Mutating a Nanobody Against a PqqA Binding Protein

The target is a PqqA binding protein from Acetobacteraceae, possibly a single domain of it, and the binder is a nanobody (VHH).

Target sequence: MSDAPVFVTESSVLAFARGYRLQHDRVRDVWLIQAPEKAFVTEGTAPHILRLVDGERSVGSLIDELARRFSAPREIIASDVLALLSDLTAKGVLRA

Starting nanobody: EVQLVESGGGLVQAGGSLRLSCVASGISIEDSTLAWYRQPPGNERDWVATIKDEKLLYADSVKGRFTVSRDNAKNTLYLQMNSLEPEDTATYYCWDFLGAIWGQGTLVTVSS

Modelled complex:
């Protein structure tokens, strides 16, 4: 029904939406997205990306850090990071 | 769940060739950002090559010698390694940027 999908850009500054946060389960050593009713386990690269979402740094700065951390070509990972962040924003997990 | 399984490593003389395979499940190779990394003995993991859609990128150290390709029907990523040098000795990993857990890797040993 939404006519305008959320398009996150490299200039965007994102934070977790009200009622959502990233939580470290120290026993299992996994990162969870805590939602109001339940928690979601994050896998793969998602927790590395989400730990950099702080409401202060731009997505561009976040991508720069990930490229350095993974020794990855920035231009390639930028599109994947933007797609992931846009999806989570559209789902109401993140906000601009 | 995403799973990537590397194979095709082995012992090869300098100047030789090997073809590595990475079979994927739980993702579509066609829609993914996939990469090869390698970890030389006692060293940090290094990026080798990345494929996304029709864009291919290679590290300078392998450009012209290594070729990435994929077979979407088999959901398999390949790394063709030619003109191998002892410095190419490493455990090679395939990797999906967003969803993958690192696999076990496949060891390539290039003897002089």
């Amino acid at each position: 029904m939404s006519d305008a999908p959320v398009f996150v850009t490299e200039s965007s500054v994102l934070a977790f939406a009200r009622g959502y946060r990233l939580q470290h389960d120290r026993v299992r050593d996994v990162w969870l997205i805590q939602a109001p009713e339940k928690a979601f386990v994050t896998e793969g690269t998602a927790p590395h990306i989400l730990r950099l979402v702080d409401g202060e740094r731009s997505v561009g700065s976040l991508i720069d850090e990930l490229a350095r951390r993974f020794s990855a070509p920035r231009e390639i990972i930028a599109s994947d990071v933007l797609a992931l962040l846009s999806d989570l924003t559209a789902k109401g997990v993140l906000r601009a | 769940e995403v799973q990537l399984v590397e194979s095709g490593g082995g012992l090869v003389q300098a100047g030789g060739s090997l073809r590595l395979s990475c079979v994927a499940s739980g993702i579509s190779i066609e829609d993914s950002t996939l990469a090869w990394y390698r970890q030389p003995p006692g060293n940090e993991r290094d990026w080798v090559a990345t494929i996304k859609d029709e864009k291919l990128l290679y590290a300078d150290s392998v450009k012209g010698r290594f070729t990435v390709s994929r077979d979407n029907a088999k959901n398999t990523l390949y790394l063709q390694m030619n003109s191998l040098e002892p410095e190419d000795t490493a455990t090679y990993y395939c990797w999906d940027f967003l969803g993958a857990i690192w696999g076990q890797g496949t060891l390539v040993t290039v003897s002089s």

The site is largely helical. It takes in the target's Gly44 and Thr45, a nonpolar stretch including Phe70, Ala72, Pro73, Ile76, Ile77 and Val81, and the acidic Glu75 and Asp80. Residues are numbered sequentially along each chain, not by an antibody scheme.

All structures and outcomes here are computed predictions, not measured results. Each design adds one mutation to the baseline, the best design so far, and is compared with it.

Design 1. Thr50→Met, in the binder's CDR2, ranks far better than the starting nanobody. Threonine touches only the target's Ile76, whereas methionine also reaches Ala72 and Pro73. The longer nonpolar side chain probably covers this hydrophobic patch more fully, outweighing a lost contact between binder Lys55 and Ile76. This design becomes the baseline.

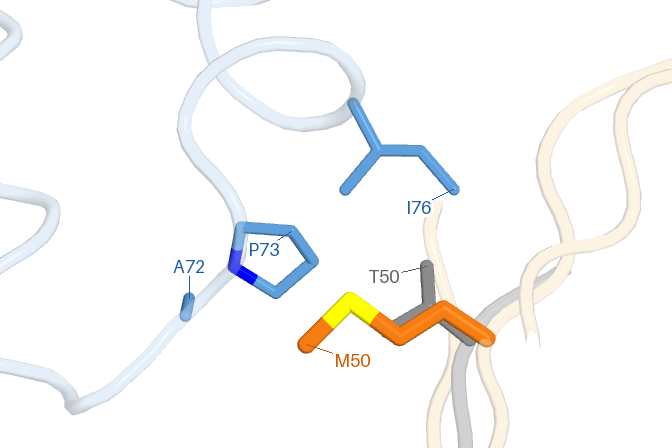
Thr50→Met beside target Ala72, Pro73 and Ile76, with the old side chain gray, the new one orange and target residues blue. In every panel, a dashed line is a polar contact in that particular model; some don't hold up in repeat predictions, and the text doesn't count them.

Design 2. Leu57→Phe, also in CDR2, scores far below the baseline. Leucine rests against the target's Pro73, Glu75 and Ile76, but with phenylalanine the calculation finds no reliable arrangement of the complex. A rigid ring may not fit where the smaller, branched chain does. Leu57 stays.

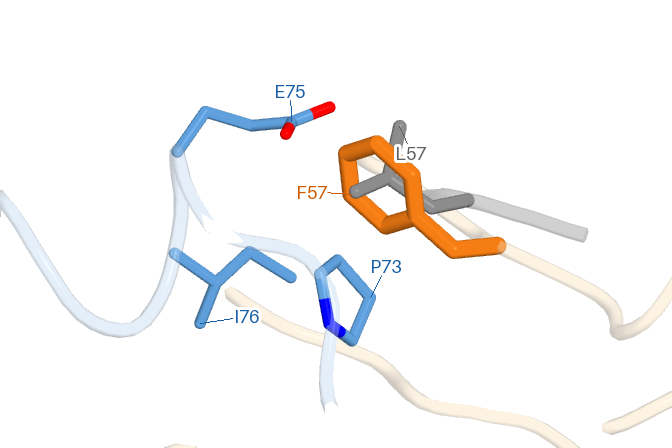
Leu57→Phe with target Pro73, Glu75 and Ile76.

Design 3. Thr33→Val, in CDR1, is strongly disfavored by the calculation. Threonine forms a hydrogen bond to the target's Asp80, and the valine variant cannot be placed with confidence. Valine has nearly the same shape but a methyl in place of the hydroxyl, which suggests that the polar group matters beside the carboxylate.

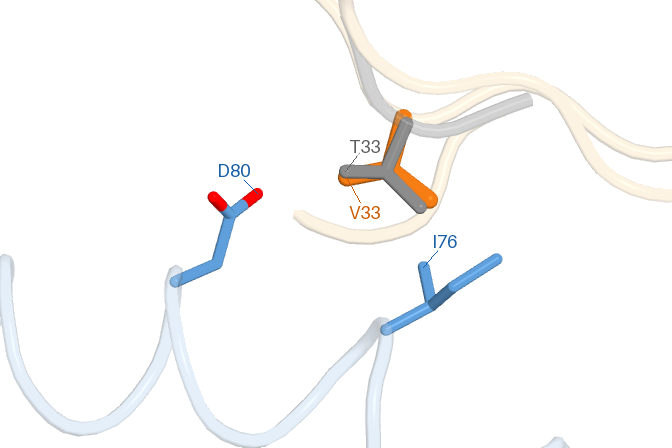
Thr33→Val near target Ile76 and Asp80.

Design 4. Gly99→Tyr, in CDR3, ranks much worse. Both residues only graze the target's Gly44 and Thr45, but binder Lys52 loses contact with target Ile76, and binder Phe97 with target Val81. The bulky ring seems to disturb the interface while adding nothing of its own.

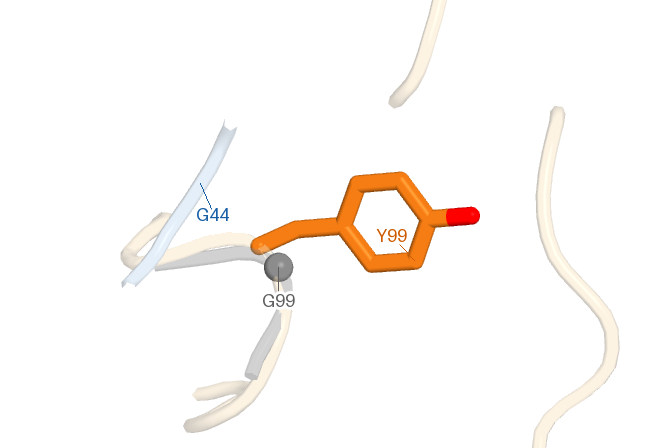
Gly99→Tyr next to target Gly44.

Design 5. Phe97→Tyr, in CDR3, falls far below the baseline. Phenylalanine lies among the target's Thr45, Phe70, Ile77, Asp80 and Val81, with its backbone hydrogen-bonded to Thr45. Tyrosine yields no trustworthy model, perhaps because this mostly nonpolar pocket has no room for an added hydroxyl.

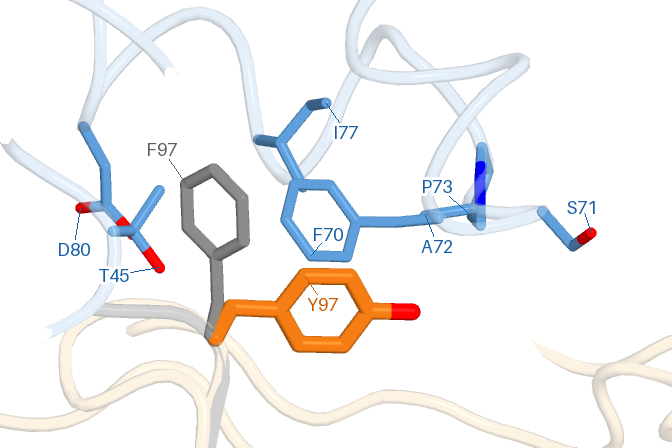
Phe97→Tyr laid onto the baseline's pose, among target residues including Thr45, Phe70, Ile77 and Asp80.

Design 6. Ile51→Phe, in CDR2, ranks about level with the baseline. Either residue makes only marginal contact with the target's Ile76, which gains binder Lys55 as a partner and loses binder Lys52. Position 51 appears to contribute little to recognition, and isoleucine is retained.

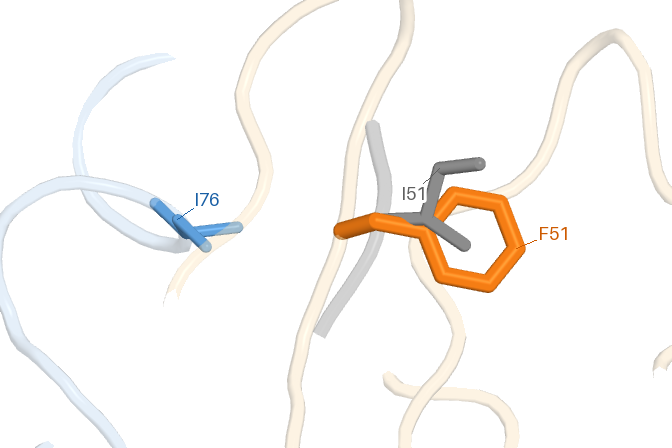
Ile51→Phe and target Ile76.

Design 7. Leu98→Val, in CDR3, leaves the ranking essentially unchanged. Valine keeps the backbone hydrogen bonds to the target's Thr45 and the contact with Asp80, although binder Lys52 parts from target Ile76. A smaller aliphatic residue seems sufficient here, but it brings no gain and is not adopted.

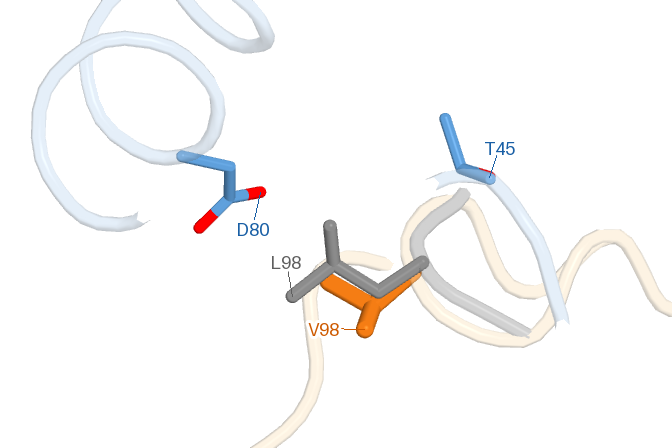
Leu98→Val with target Thr45 and Asp80.

Design 8. Thr33→Ser scores below the baseline. The hydrogen bond to the target's Asp80 survives, yet the binder's Met50, Lys52 and Leu57 lose their contacts with target Ala72, Ile76 and Pro73, respectively. A hydroxyl alone is apparently not enough, and threonine's methyl group may help seat the neighboring CDR2.

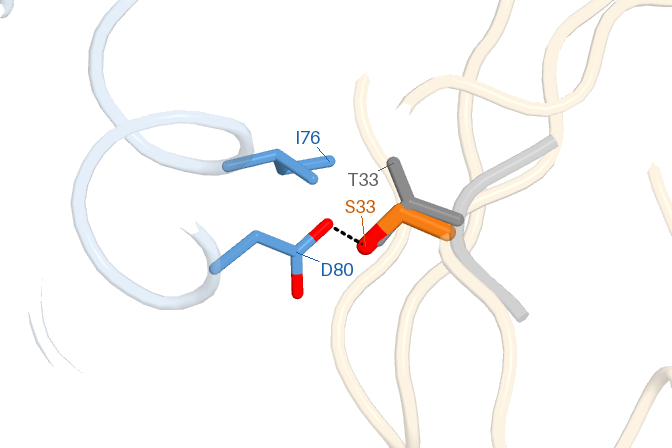
Thr33→Ser beside target Ile76 and Asp80.

Design 9. With Phe97→His, the design ranks far worse. Phenylalanine's contacts with the target's Phe70, Ile77 and Val81 give way to a complex too uncertain to interpret. Histidine is also a flat ring, but it is smaller and more polar, and probably a poor match for these hydrophobic neighbors.

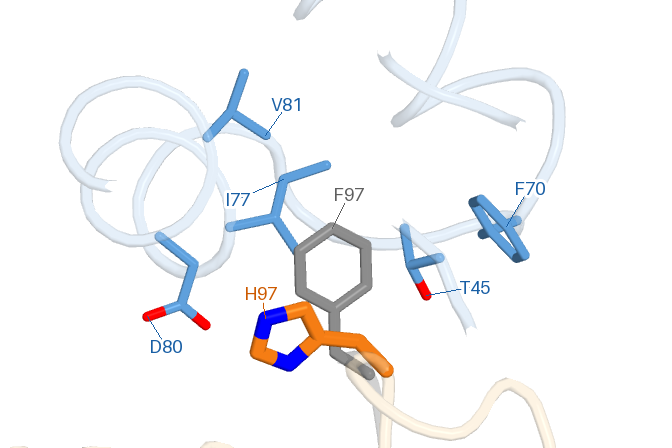
Phe97→His laid onto the baseline's pose, with target Thr45, Phe70, Ile77, Asp80 and Val81.

Design 10. Leu98→Tyr is heavily disfavored. Leucine lies against the target's Asp80 while its backbone bonds to Thr45, and no dependable binding geometry emerges for tyrosine. One plausible reason is that the large ring crowds the helices and keeps the backbone from its partner.

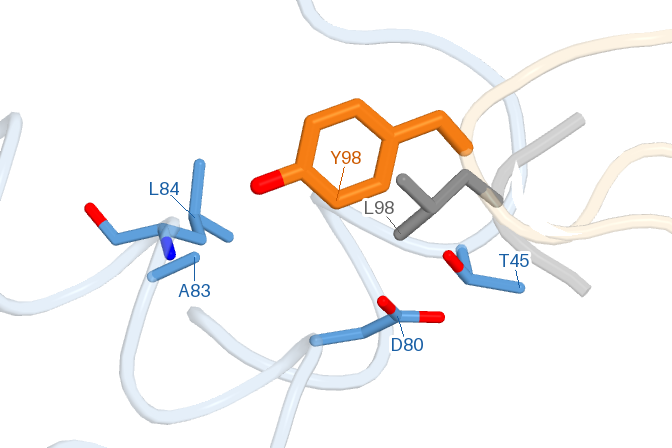
Leu98→Tyr near target Thr45, Asp80, Ala83 and Leu84.

Design 11. Gly99→Ser scores above the baseline. Serine, like glycine, hardly meets the target's Gly44 and Thr45, and binder Leu98 gives up a hydrogen bond to Thr45 while keeping the one between their backbones. These contacts do not explain the gain, though a small side chain might steady the loop without tyrosine's bulk. Ser99 joins Met50 in the baseline.

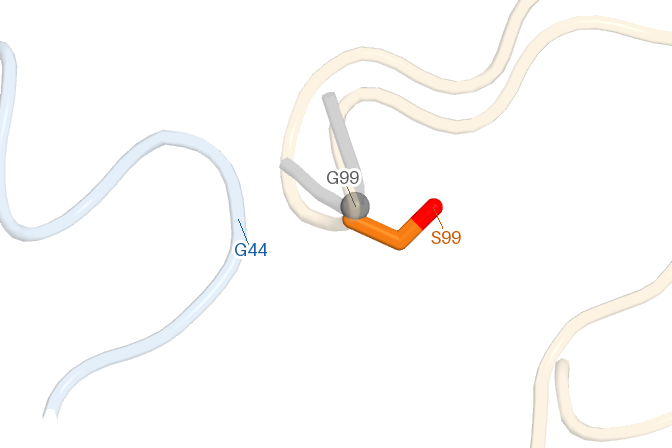
Gly99→Ser next to target Gly44.

Design 12. Leu98→Met ranks better. Methionine preserves the backbone pairing with the target's Thr45 and the contact with Asp80, and binder Lys55 gains a hydrogen bond to the backbone of target Glu75. A flexible, unbranched chain may settle against the helices more easily than leucine, valine or tyrosine. Met98 is carried forward.

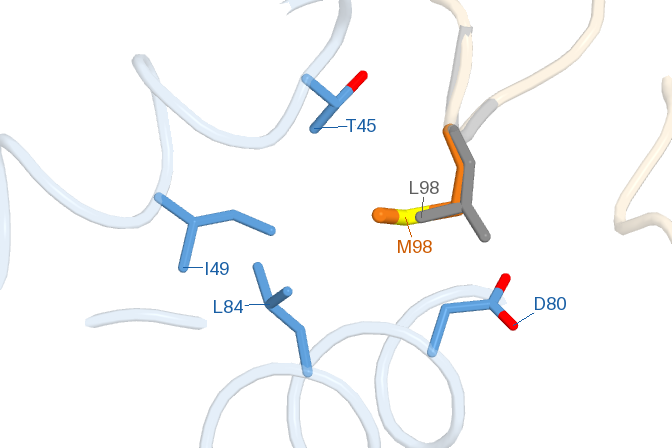
Leu98→Met with target Thr45, Ile49, Asp80 and Leu84.

Design 13. Ala100→Gln, in CDR3, ranks worse. Alanine touches only the target's Gly44, whereas glutamine also reaches Phe70 and Thr45 and hydrogen-bonds to the latter. Binder Met98 gains contact with Thr45 as well. The contacts do not account for the decline, which may reflect the cost of confining a long polar chain.

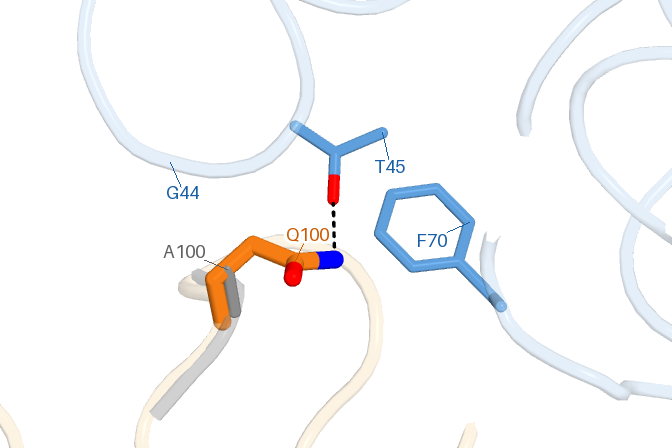
Ala100→Gln beside target Gly44, Thr45 and Phe70.

Design 14. Met98→Thr is disfavored by the calculation. Threonine adds a backbone hydrogen bond to the target's Thr45 but no longer rests on Asp80. Binder Thr33 also loses a contact with target Ile76, and binder Lys55 its bond to target Glu75. Since the similarly shaped valine is tolerated in place of leucine, polarity may be part of the problem.

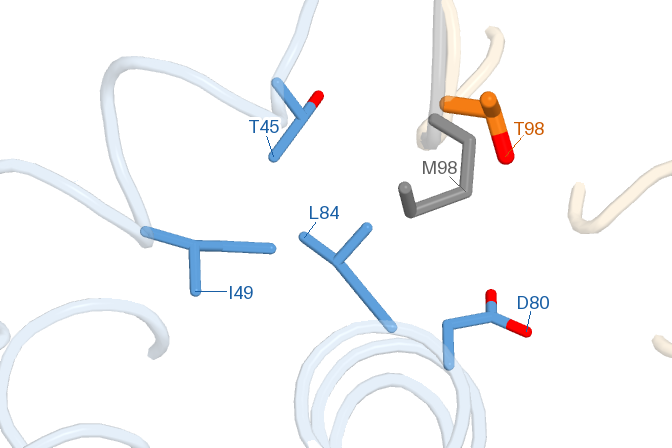
Met98→Thr with target Thr45, Ile49, Asp80 and Leu84.

Design 15. Ala100→Asn is favored over the baseline. Asparagine keeps the contact with the target's Gly44 and adds Phe70, although binder Lys55 loses its bond to the target's Glu75 backbone. Unlike glutamine, it reaches Phe70 without engaging Thr45, so the shorter amide may fit this edge better. Asn100 enters the baseline.

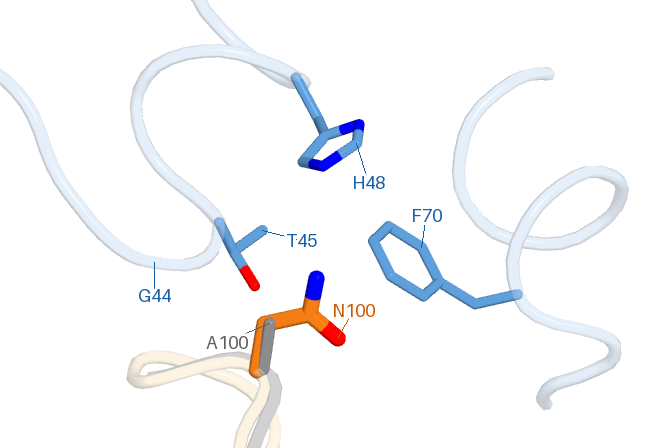
Ala100→Asn near target Gly44, Thr45, His48 and Phe70.

Design 16. Thr33→Phe scores far lower. In this baseline, threonine both touches the target's Ile76 and hydrogen-bonds to Asp80, while the phenylalanine variant has no convincing docked structure. The ring cannot supply that bond and is probably too large for the space.

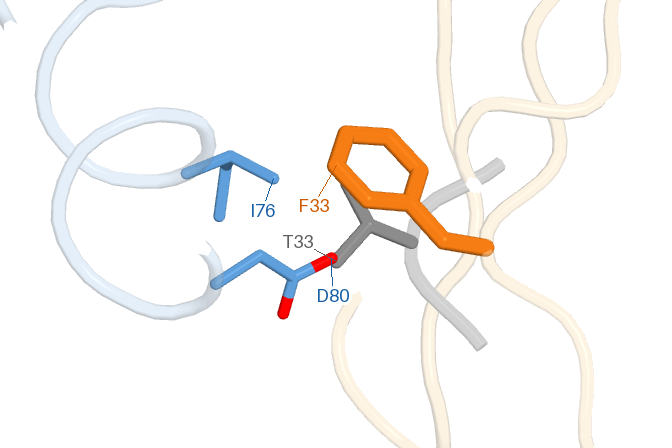
Thr33→Phe with target Ile76 and Asp80.

Design 17. Phe97→Pro ranks far below the baseline. The mutation removes the ring that lies against the target's Phe70, Ile77 and Val81, and the position of the nanobody becomes uncertain. Proline also constrains the backbone and lacks an amide hydrogen, which could upset the bond to target Thr45.

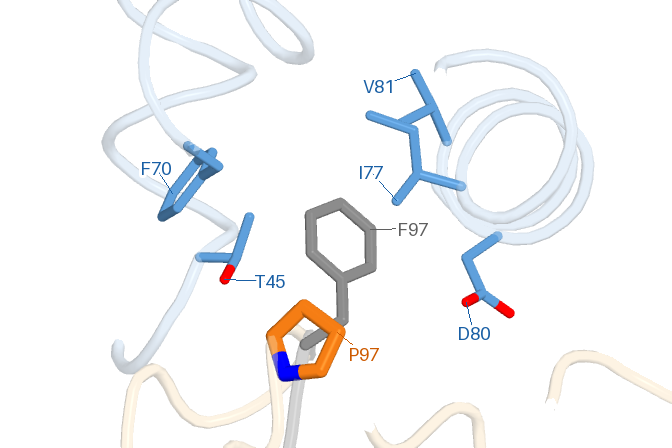
Phe97→Pro laid onto the baseline's pose, with target Thr45, Phe70, Ile77, Asp80 and Val81.

Design 18. Phe97→Val is strongly disfavored. Valine retains the backbone hydrogen bond to the target's Thr45 but none of the ring's packing. Binder Thr33 and Met50 lose contact with target Ile76 and Ala72, respectively, and a new salt bridge from binder Lys55 to target Glu75 does not compensate. The backbone bond appears insufficient unless the pocket is filled.

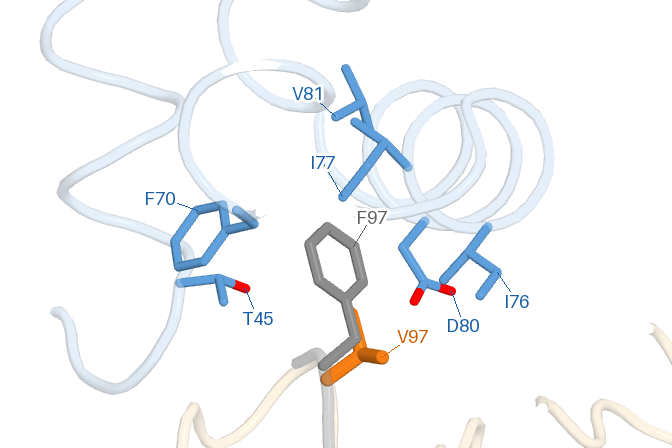
Phe97→Val among target Thr45, Phe70, Ile76, Ile77, Asp80 and Val81.

The best overall is design 15, which combines Thr50→Met, Leu98→Met, Gly99→Ser and Ala100→Asn. It ranks far better than the starting nanobody, and its interface is predicted with confidence.

Final sequence: EVQLVESGGGLVQAGGSLRLSCVASGISIEDSTLAWYRQPPGNERDWVAMIKDEKLLYADSVKGRFTVSRDNAKNTLYLQMNSLEPEDTATYYCWDFMSNIWGQGTLVTVSS

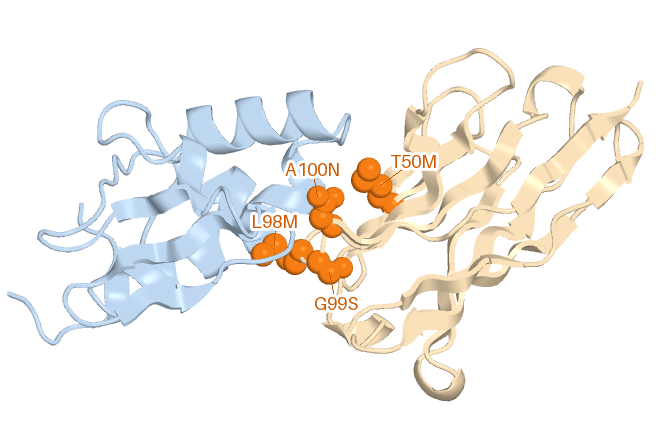
The whole final complex, with the target pale blue, the binder pale orange and the side chains that differ from the start as orange spheres.

The predictions favor a binder with Phe97 in the target's nonpolar pocket and Thr33 hydrogen-bonded to target Asp80; every replacement tried at either position ranks worse. Binder Met50 and Leu57 supply nonpolar, nonaromatic cover for the patch around target Pro73 and Ile76. In CDR3, the calculation prefers flexible methionine at 98, its backbone paired with target Thr45, a small serine at 99, and the short amide of asparagine at 100 beside target Phe70.

The modelled interface also includes positions untested by mutation. Binder Lys52 forms a salt bridge with target Asp80, binder Tyr37 bonds to the backbone of target Phe70 and Ser71, and binder Trp47 and Trp95 lie against target Pro73 and Phe70, respectively.

The predictions argue against aromatic bulk at binder positions 33, 57, 98 and 99, polar or smaller residues at 97, threonine at 98 and glutamine at 100. At this site, a side chain of suitable size and shape appears to count for more than an extra hydrogen bond.